Centromere protein S is a small histone-fold protein, and the version targeted here came from the cricket Gryllus longicercus. The site was a broad, mostly helical surface, rich in aliphatic side chains and bordered by charged ones.

Target sequence: MENIDHEKKLKITCYKAVKNVCQETAKNMGLGMEKAATDLISELIWKKAKRIAEDLELFAKHAKRSTINADDIKLLVRHNEKLKEDLSKLAEEMKKARKSKKSNVATDNDFAEVDSL

The starting design was a 93-residue minibinder with three helices.

Starting sequence: MKEEEEEEEEEEEREEERIRSEIEKKAEEKLRPLSDHFGDPLIAEAFIKVLAGALADLVVGLLFGDEDPLEDFDDEFRELFREVRKKFLEELE

The binder's first helix lay along the target from L10 to M29. Its second crossed the hydrophobic surface around target I45, A49 and I52 and reached I73 and L90, while its third ran past target L44, L40 and the loop containing M33. Nothing was measured in a laboratory: all structures were computed, and each effect was judged from the predicted interface.

## Round 1: A46E/F47Q

The first pair of substitutions, A46E/F47Q, was predicted to diminish binding sharply. In the binder's second helix, A46 had sat against target I73 and L87, and F47 against target A49 and I52. The glutamate kept only I73, the glutamine shifted to target L56, and nearby binder residues L42, K49 and L51 also lost packing. Polar groups are costly to bury among hydrocarbon side chains, which probably explained the damage, though the share of each substitution was unknown. The starting sequence remained the working design.

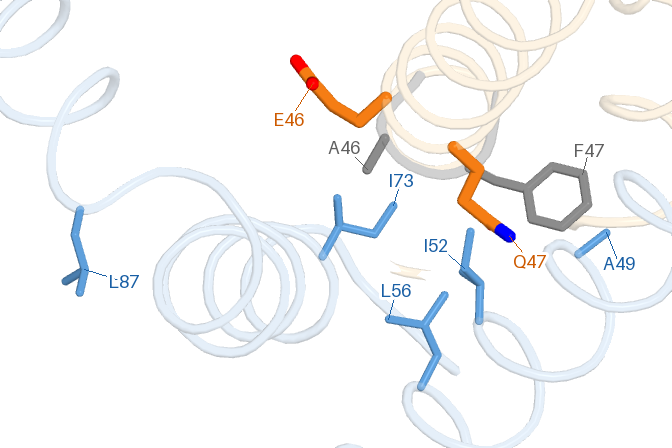
A46E/F47Q with target A49, I52, L56, I73 and L87; in the close-ups, old side chains are gray, new ones orange and target residues blue. Here and below, any dashes link polar atoms that lie close in one sampled model; the text goes by what most predictions agree on, which may be fewer bonds.

## Round 2: A54S

With A54S, the modelled interface was essentially unchanged. The alanine, in the second helix, had only grazed target I45, whereas the serine rested against target K48. A small side chain at this lightly engaged position could apparently carry a hydroxyl without cost or benefit. The substitution was not kept.

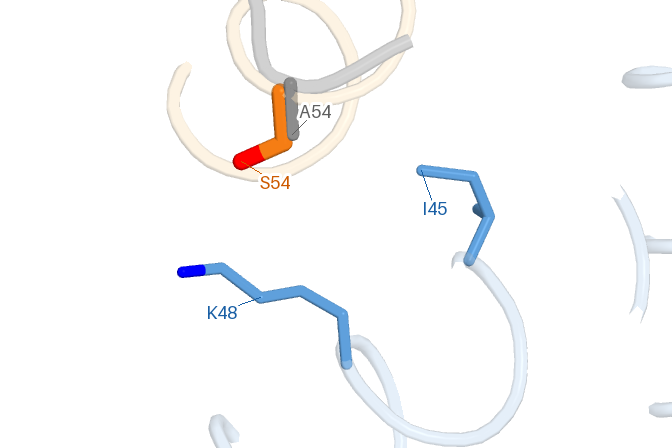
A54S beside target I45 and K48.

## Round 3: K86R

K86R made no appreciable difference to predicted binding. Neither lysine nor arginine at this third-helix position held a consistent contact with the target, and the positive charge was preserved. A salt bridge appeared elsewhere, between binder K30 and target E24, as did packing on target L87, but neither brought an overall gain. The working design retained its lysine.

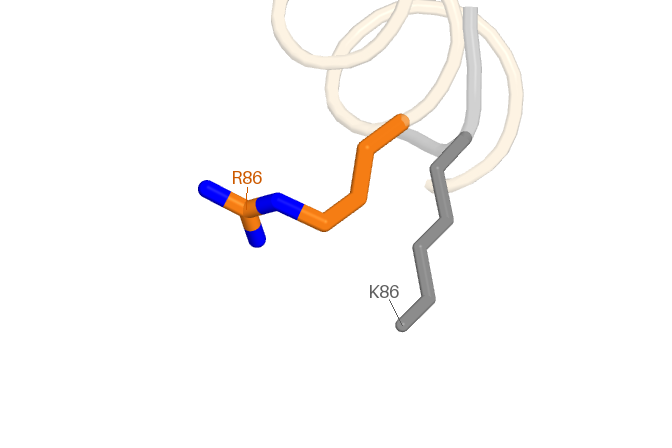
K86R, with no target residue near enough to be drawn.

## Round 4: V50L/L55I

Affinity was expected to stay about the same with V50L/L55I, both in the second helix. Leucine at 50 kept the valine's contact with target I52 and extended to L76 and L83. Isoleucine at 55 met the same target residues as the leucine it replaced, V18, V21 and I45. These hydrophobic surfaces seemed to accept modest changes in aliphatic shape, although the longer reach brought no net advantage. Neither substitution was carried forward.

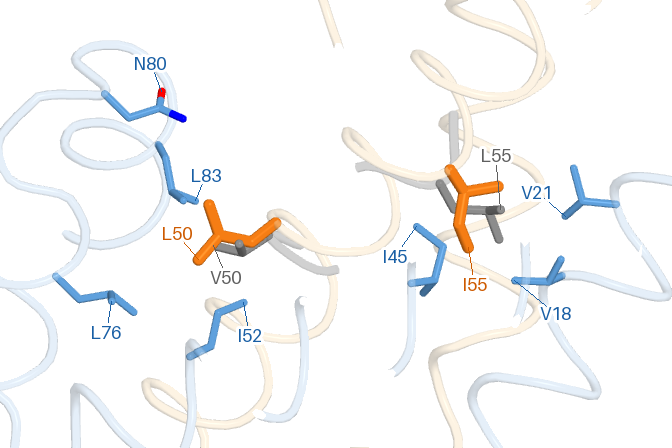
V50L/L55I among target V18, V21, I45, I52, L76 and L83.

## Round 5: K26Q/V59L

K26Q/V59L was predicted to boost binding. In the second helix, V59 had scarcely reached target C22, T25 and I41, and the longer leucine settled against C22 and T25. In the first helix, K26 had only brushed target V21, E24 and N28, while glutamine packed against E24. Binder A27 also gained contact with target V21, and binder H37 met target K9 and hydrogen-bonded to T13.

Turning marginal contacts into closer ones plausibly outweighed the packing lost at binder I43 and A46. The two substitutions were not tested apart, and both entered the working design.

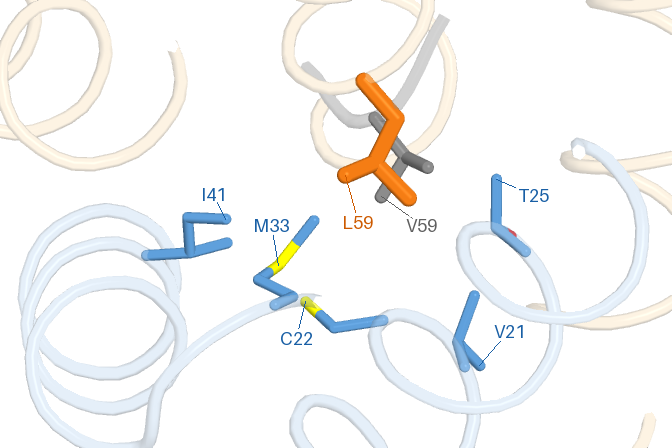
V59L with target V21, C22, T25, M33 and I41.

## Round 6: F47P/F81M

The modelled interface deteriorated with F47P/F81M. Binder F47 had covered target A49, I52 and A53, of which proline retained only I52. In the third helix, methionine at 81 touched target L44 just as the phenylalanine had. Farther away, binder H37 lost its hold on target K9 and T13. Proline was the likelier culprit, since it removed a broad ring and could not donate the backbone hydrogen bond that a helix normally uses, but it was not tested alone. The pair was dropped.

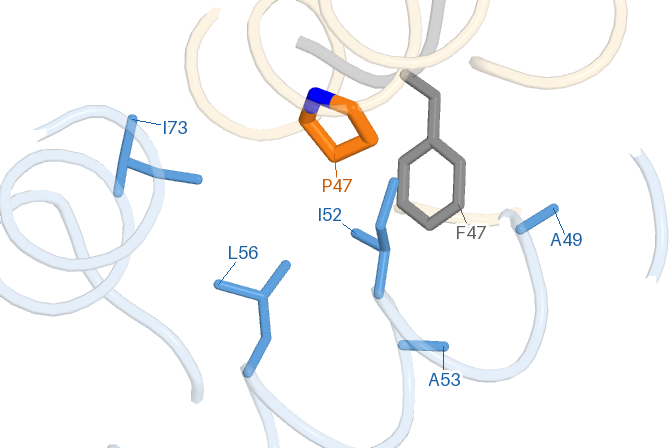
F47P facing target A49, I52, A53, L56 and I73.

## Round 7: L55A/L59F

L55A/L59F was expected to reduce affinity. Binder L55 had spanned target V18, V21 and I45, whereas alanine made only a glancing contact with I45. One turn along the second helix, phenylalanine at 59 preserved the contacts with target C22 and T25 and added M33. Because isoleucine had been tolerated at 55, the loss of hydrophobic bulk there was a reasonable explanation, though a poor fit of the new ring could not be excluded. Both leucines stayed.

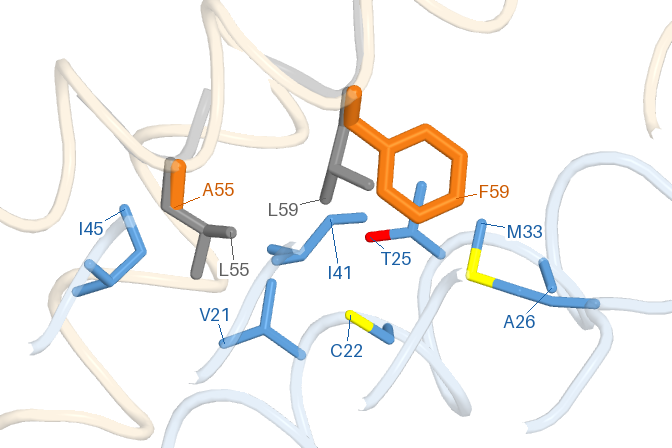
L55A/L59F with target V21, C22, T25, M33, I41 and I45.

## Round 8: L92N

The modelled interface improved with L92N, near the end of the binder's third helix. Leucine had leaned on L31 in the target's loop. Asparagine maintained that contact, added one with target G32 and formed a hydrogen bond to the G32 backbone. Loops often expose backbone groups that a short amide can pair with, and this bond was the likely source of the gain. N92 joined the working design.

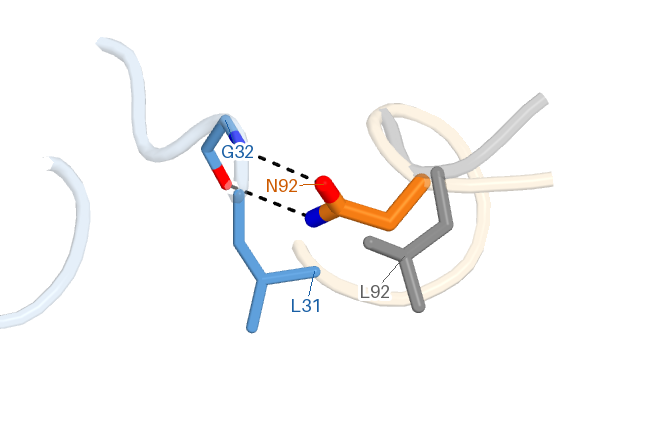
L92N next to target L31 and G32.

## Round 9: A27F/L58F

Introducing A27F/L58F was predicted to diminish binding. In the first helix, A27 had touched only target V21, while phenylalanine reached A17, V18, V21 and I45. The ring at 58, in the second helix, contacted target I41 and L44 as leucine had. Meanwhile binder K30 lost target V21, and binder H37 lost both its packing on target K9 and a backbone hydrogen bond to H6. The added bulk may have pushed the first helix out of position, but neither ring could be blamed individually. Both were discarded.

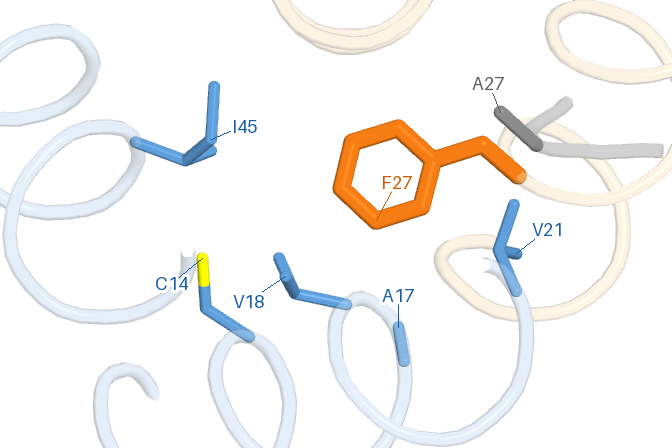
A27F against target C14, A17, V18, V21 and I45.

## Round 10: P33A

P33A left predicted binding where it was. Proline and alanine alike barely reached target T13 from the first helix. Alanine generally suits a helix better, but any such benefit did not show at the interface, and the proline was retained.

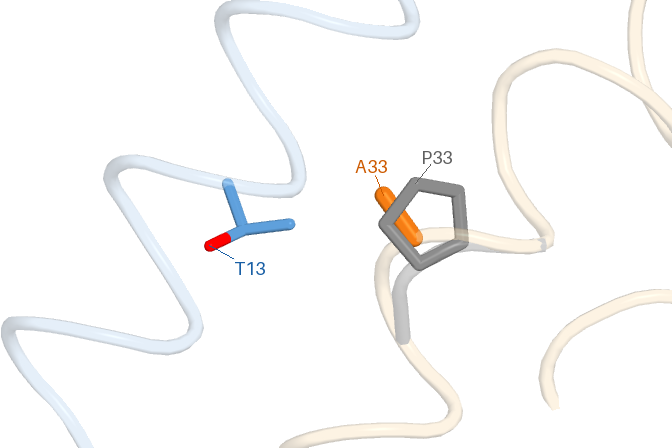
P33A near target T13.

## Round 11: F77Q/L80R

F77Q/L80R, in the third helix, was expected to enhance affinity. Binder F77 had lain against target L44 and K47, and glutamine kept only L44. Binder L80 had contacted target E43, L44 and K47, whereas arginine packed on L40 and formed a salt bridge with E43. Binder L62, F81 and V84 gained contacts with target M33, L40 and A37, respectively, although a salt bridge from binder E76 to target K47 disappeared.

Arginine seemed well matched to this border, with an aliphatic stem for the leucine and a charged tip for the glutamate. The gain nevertheless belonged to the pair, and both were carried forward.

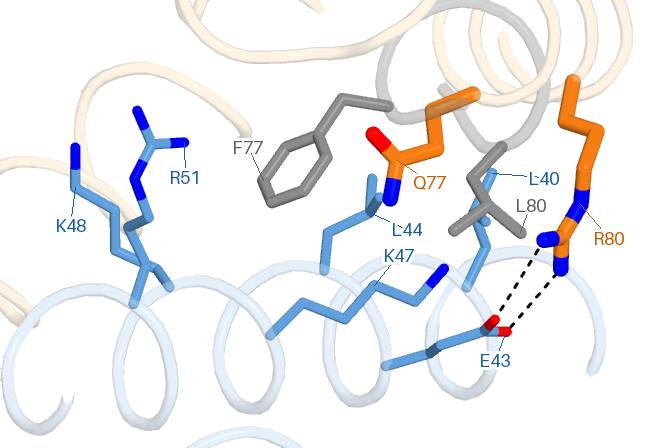
F77Q/L80R alongside target L40, E43, L44, K47, K48 and R51.

## Round 12: L42Y/F47Y

The modelled interface held steady with L42Y/F47Y in the second helix. Tyrosine at 42 kept target A70, I73, L90 and A91, exchanging L87 for M94. Tyrosine at 47 preserved the packing on target A49, I52 and A53 and added a hydrogen bond to the A49 backbone. Unlike glutamine and proline, it retained the aromatic ring, which probably explained why it was tolerated. Elsewhere binder H37 lost contacts and like charges drew close, perhaps offsetting the new bond. The working design was left as it was.

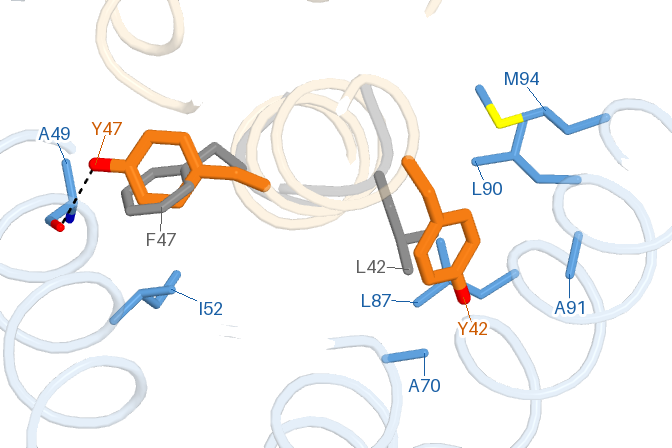
L42Y/F47Y with target A49, I52, A70, L87, L90, A91 and M94.

## Round 13: F64Y/F73I

No clear change in affinity was expected from F64Y/F73I. Binder F64, in the second helix, had no stable target contact by this stage, and tyrosine only skimmed target M29. In the following loop, isoleucine at 73 loosened the contact that phenylalanine had made with target L44. A salt bridge also formed between binder K87 and target E34. Both substituted positions appeared peripheral, and the pair was not adopted.

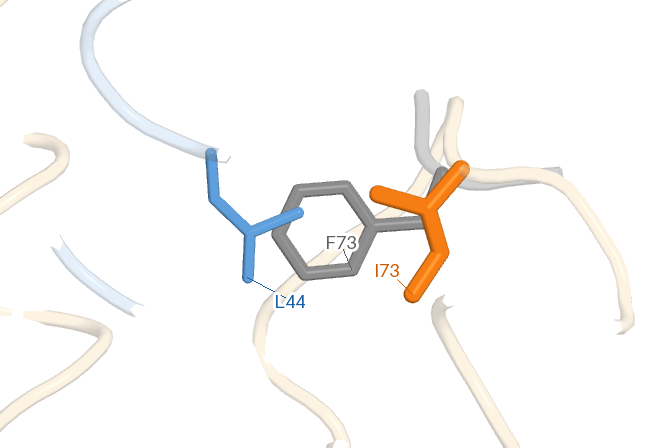
F73I beside target L44.

## Round 14: A27R/K30F

Predicted binding diminished with A27R/K30F in the first helix. Arginine at 27 gave up the alanine's contact with target V21 and found no lasting partner. Phenylalanine at 30 kept V21 but traded target A17 for N20 and E24. Binder I23 and L31 also lost their packing on target T25 and A17, suggesting that the helix sat less snugly. As in round 9, a large residue at 27 accompanied a setback, though again alongside another substitution. Neither was kept.

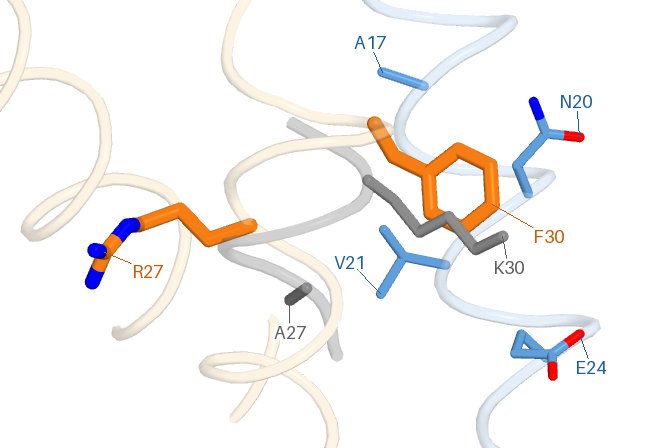
A27R/K30F with target A17, N20, V21 and E24.

## Round 15: N92R

N92R caused the modelled interface to deteriorate. Arginine still touched target L31, but the hydrogen bond to the target G32 backbone was gone, and binder E91 lost its packing on target E34. Asparagine had now outperformed both leucine and arginine in single substitutions. Polarity alone was evidently insufficient, and the short amide probably had the right reach for the backbone. N92 stayed.

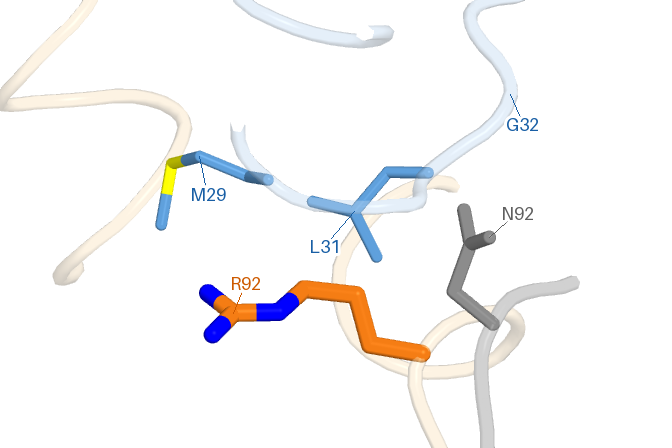
N92R by target M29, L31 and G32.

## Round 16: F64L/E91H

F64L/E91H was predicted to reduce affinity. Leucine at 64 made slight contact with target M29, where phenylalanine had made no steady one. Histidine at 91, in the third helix, replaced a like-charge encounter with target E34 by a hydrogen bond. These local changes did not explain the result. Binder A27 lost target V21 and binder H37 lost H6 and K9, though H37 had also loosened in round 12 without a net penalty. The pair was set aside.

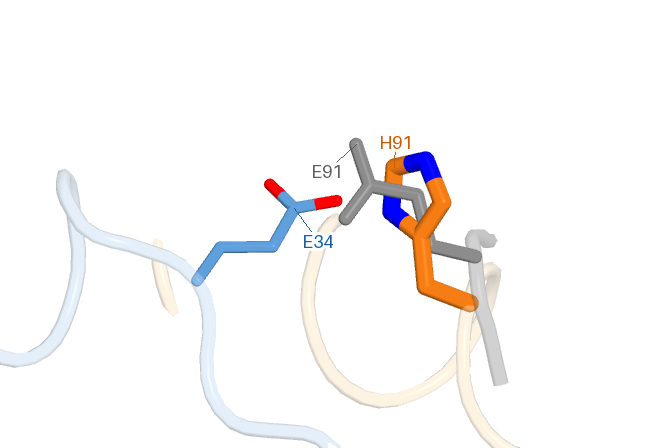
E91H next to target E34.

## Round 17: Q77M

With Q77M, predicted binding was about level with that of the working design. Methionine kept the glutamine's contact with target L44 and regained K47, while binder H37 lost contacts with target H6, K9 and L10. Position 77 thus seemed to accept either a polar or a nonpolar flexible side chain. This hinted, without proving, that R80 had mattered more in round 11. Glutamine was retained.

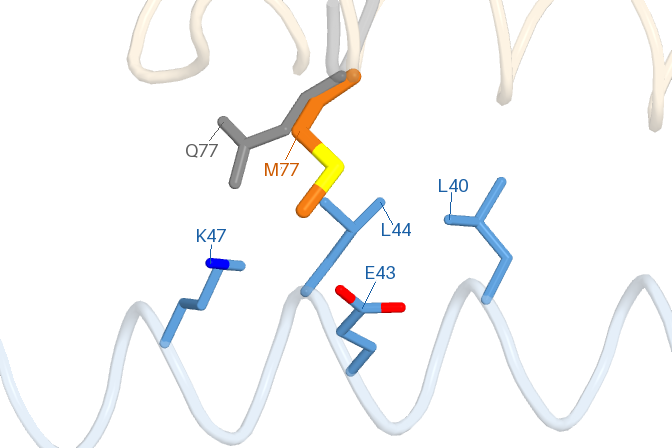
Q77M with target L40, E43, L44 and K47.

## The final design

The best design was the one reached in round 11, carrying K26Q/V59L/F77Q/L80R/L92N. Its interface was modelled with confidence, and it was predicted to bind far better than the starting design.

Final sequence: MKEEEEEEEEEEEREEERIRSEIEKQAEEKLRPLSDHFGDPLIAEAFIKVLAGALADLLVGLLFGDEDPLEDFDDEQRERFREVRKKFLEENE

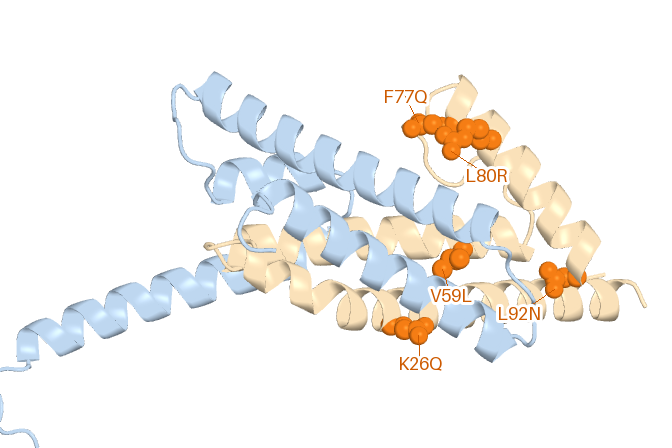
The final complex, with the target pale blue, the binder pale orange and side chains that differ from the start shown as orange spheres.

## What the predictions favored

The predictions favored a hydrophobic second helix at the heart of the interface. That meant an aromatic ring at binder 47 over target A49, I52 and A53, alanine at 46 against target I73, and leucine or isoleucine at 55 against target V18, V21 and I45. Binder L42, V50, L51 and L58 completed this surface, with tyrosine tolerated at 42 and leucine at 50. Along the first helix, the favored combination was a small residue at 27 with Q26 and K30, accompanied by L59 in the second helix. Most of these preferences came from paired substitutions and so remained tentative.

At the margins, the models favored well-placed polar groups. The clearest case was asparagine at binder 92, bonded to the backbone of target G32, followed by arginine at 80 opposite target E43, with glutamine or methionine at 77. Changes at binder 33, 54 and 86 offered nothing.

The changes to avoid were those that accompanied weaker predicted binding: polar residues at 46 and 47 together, proline at 47, alanine at 55, bulky residues at 27 and arginine at 92. Extra contacts or the relief of a charge repulsion did not guarantee a better modelled interface.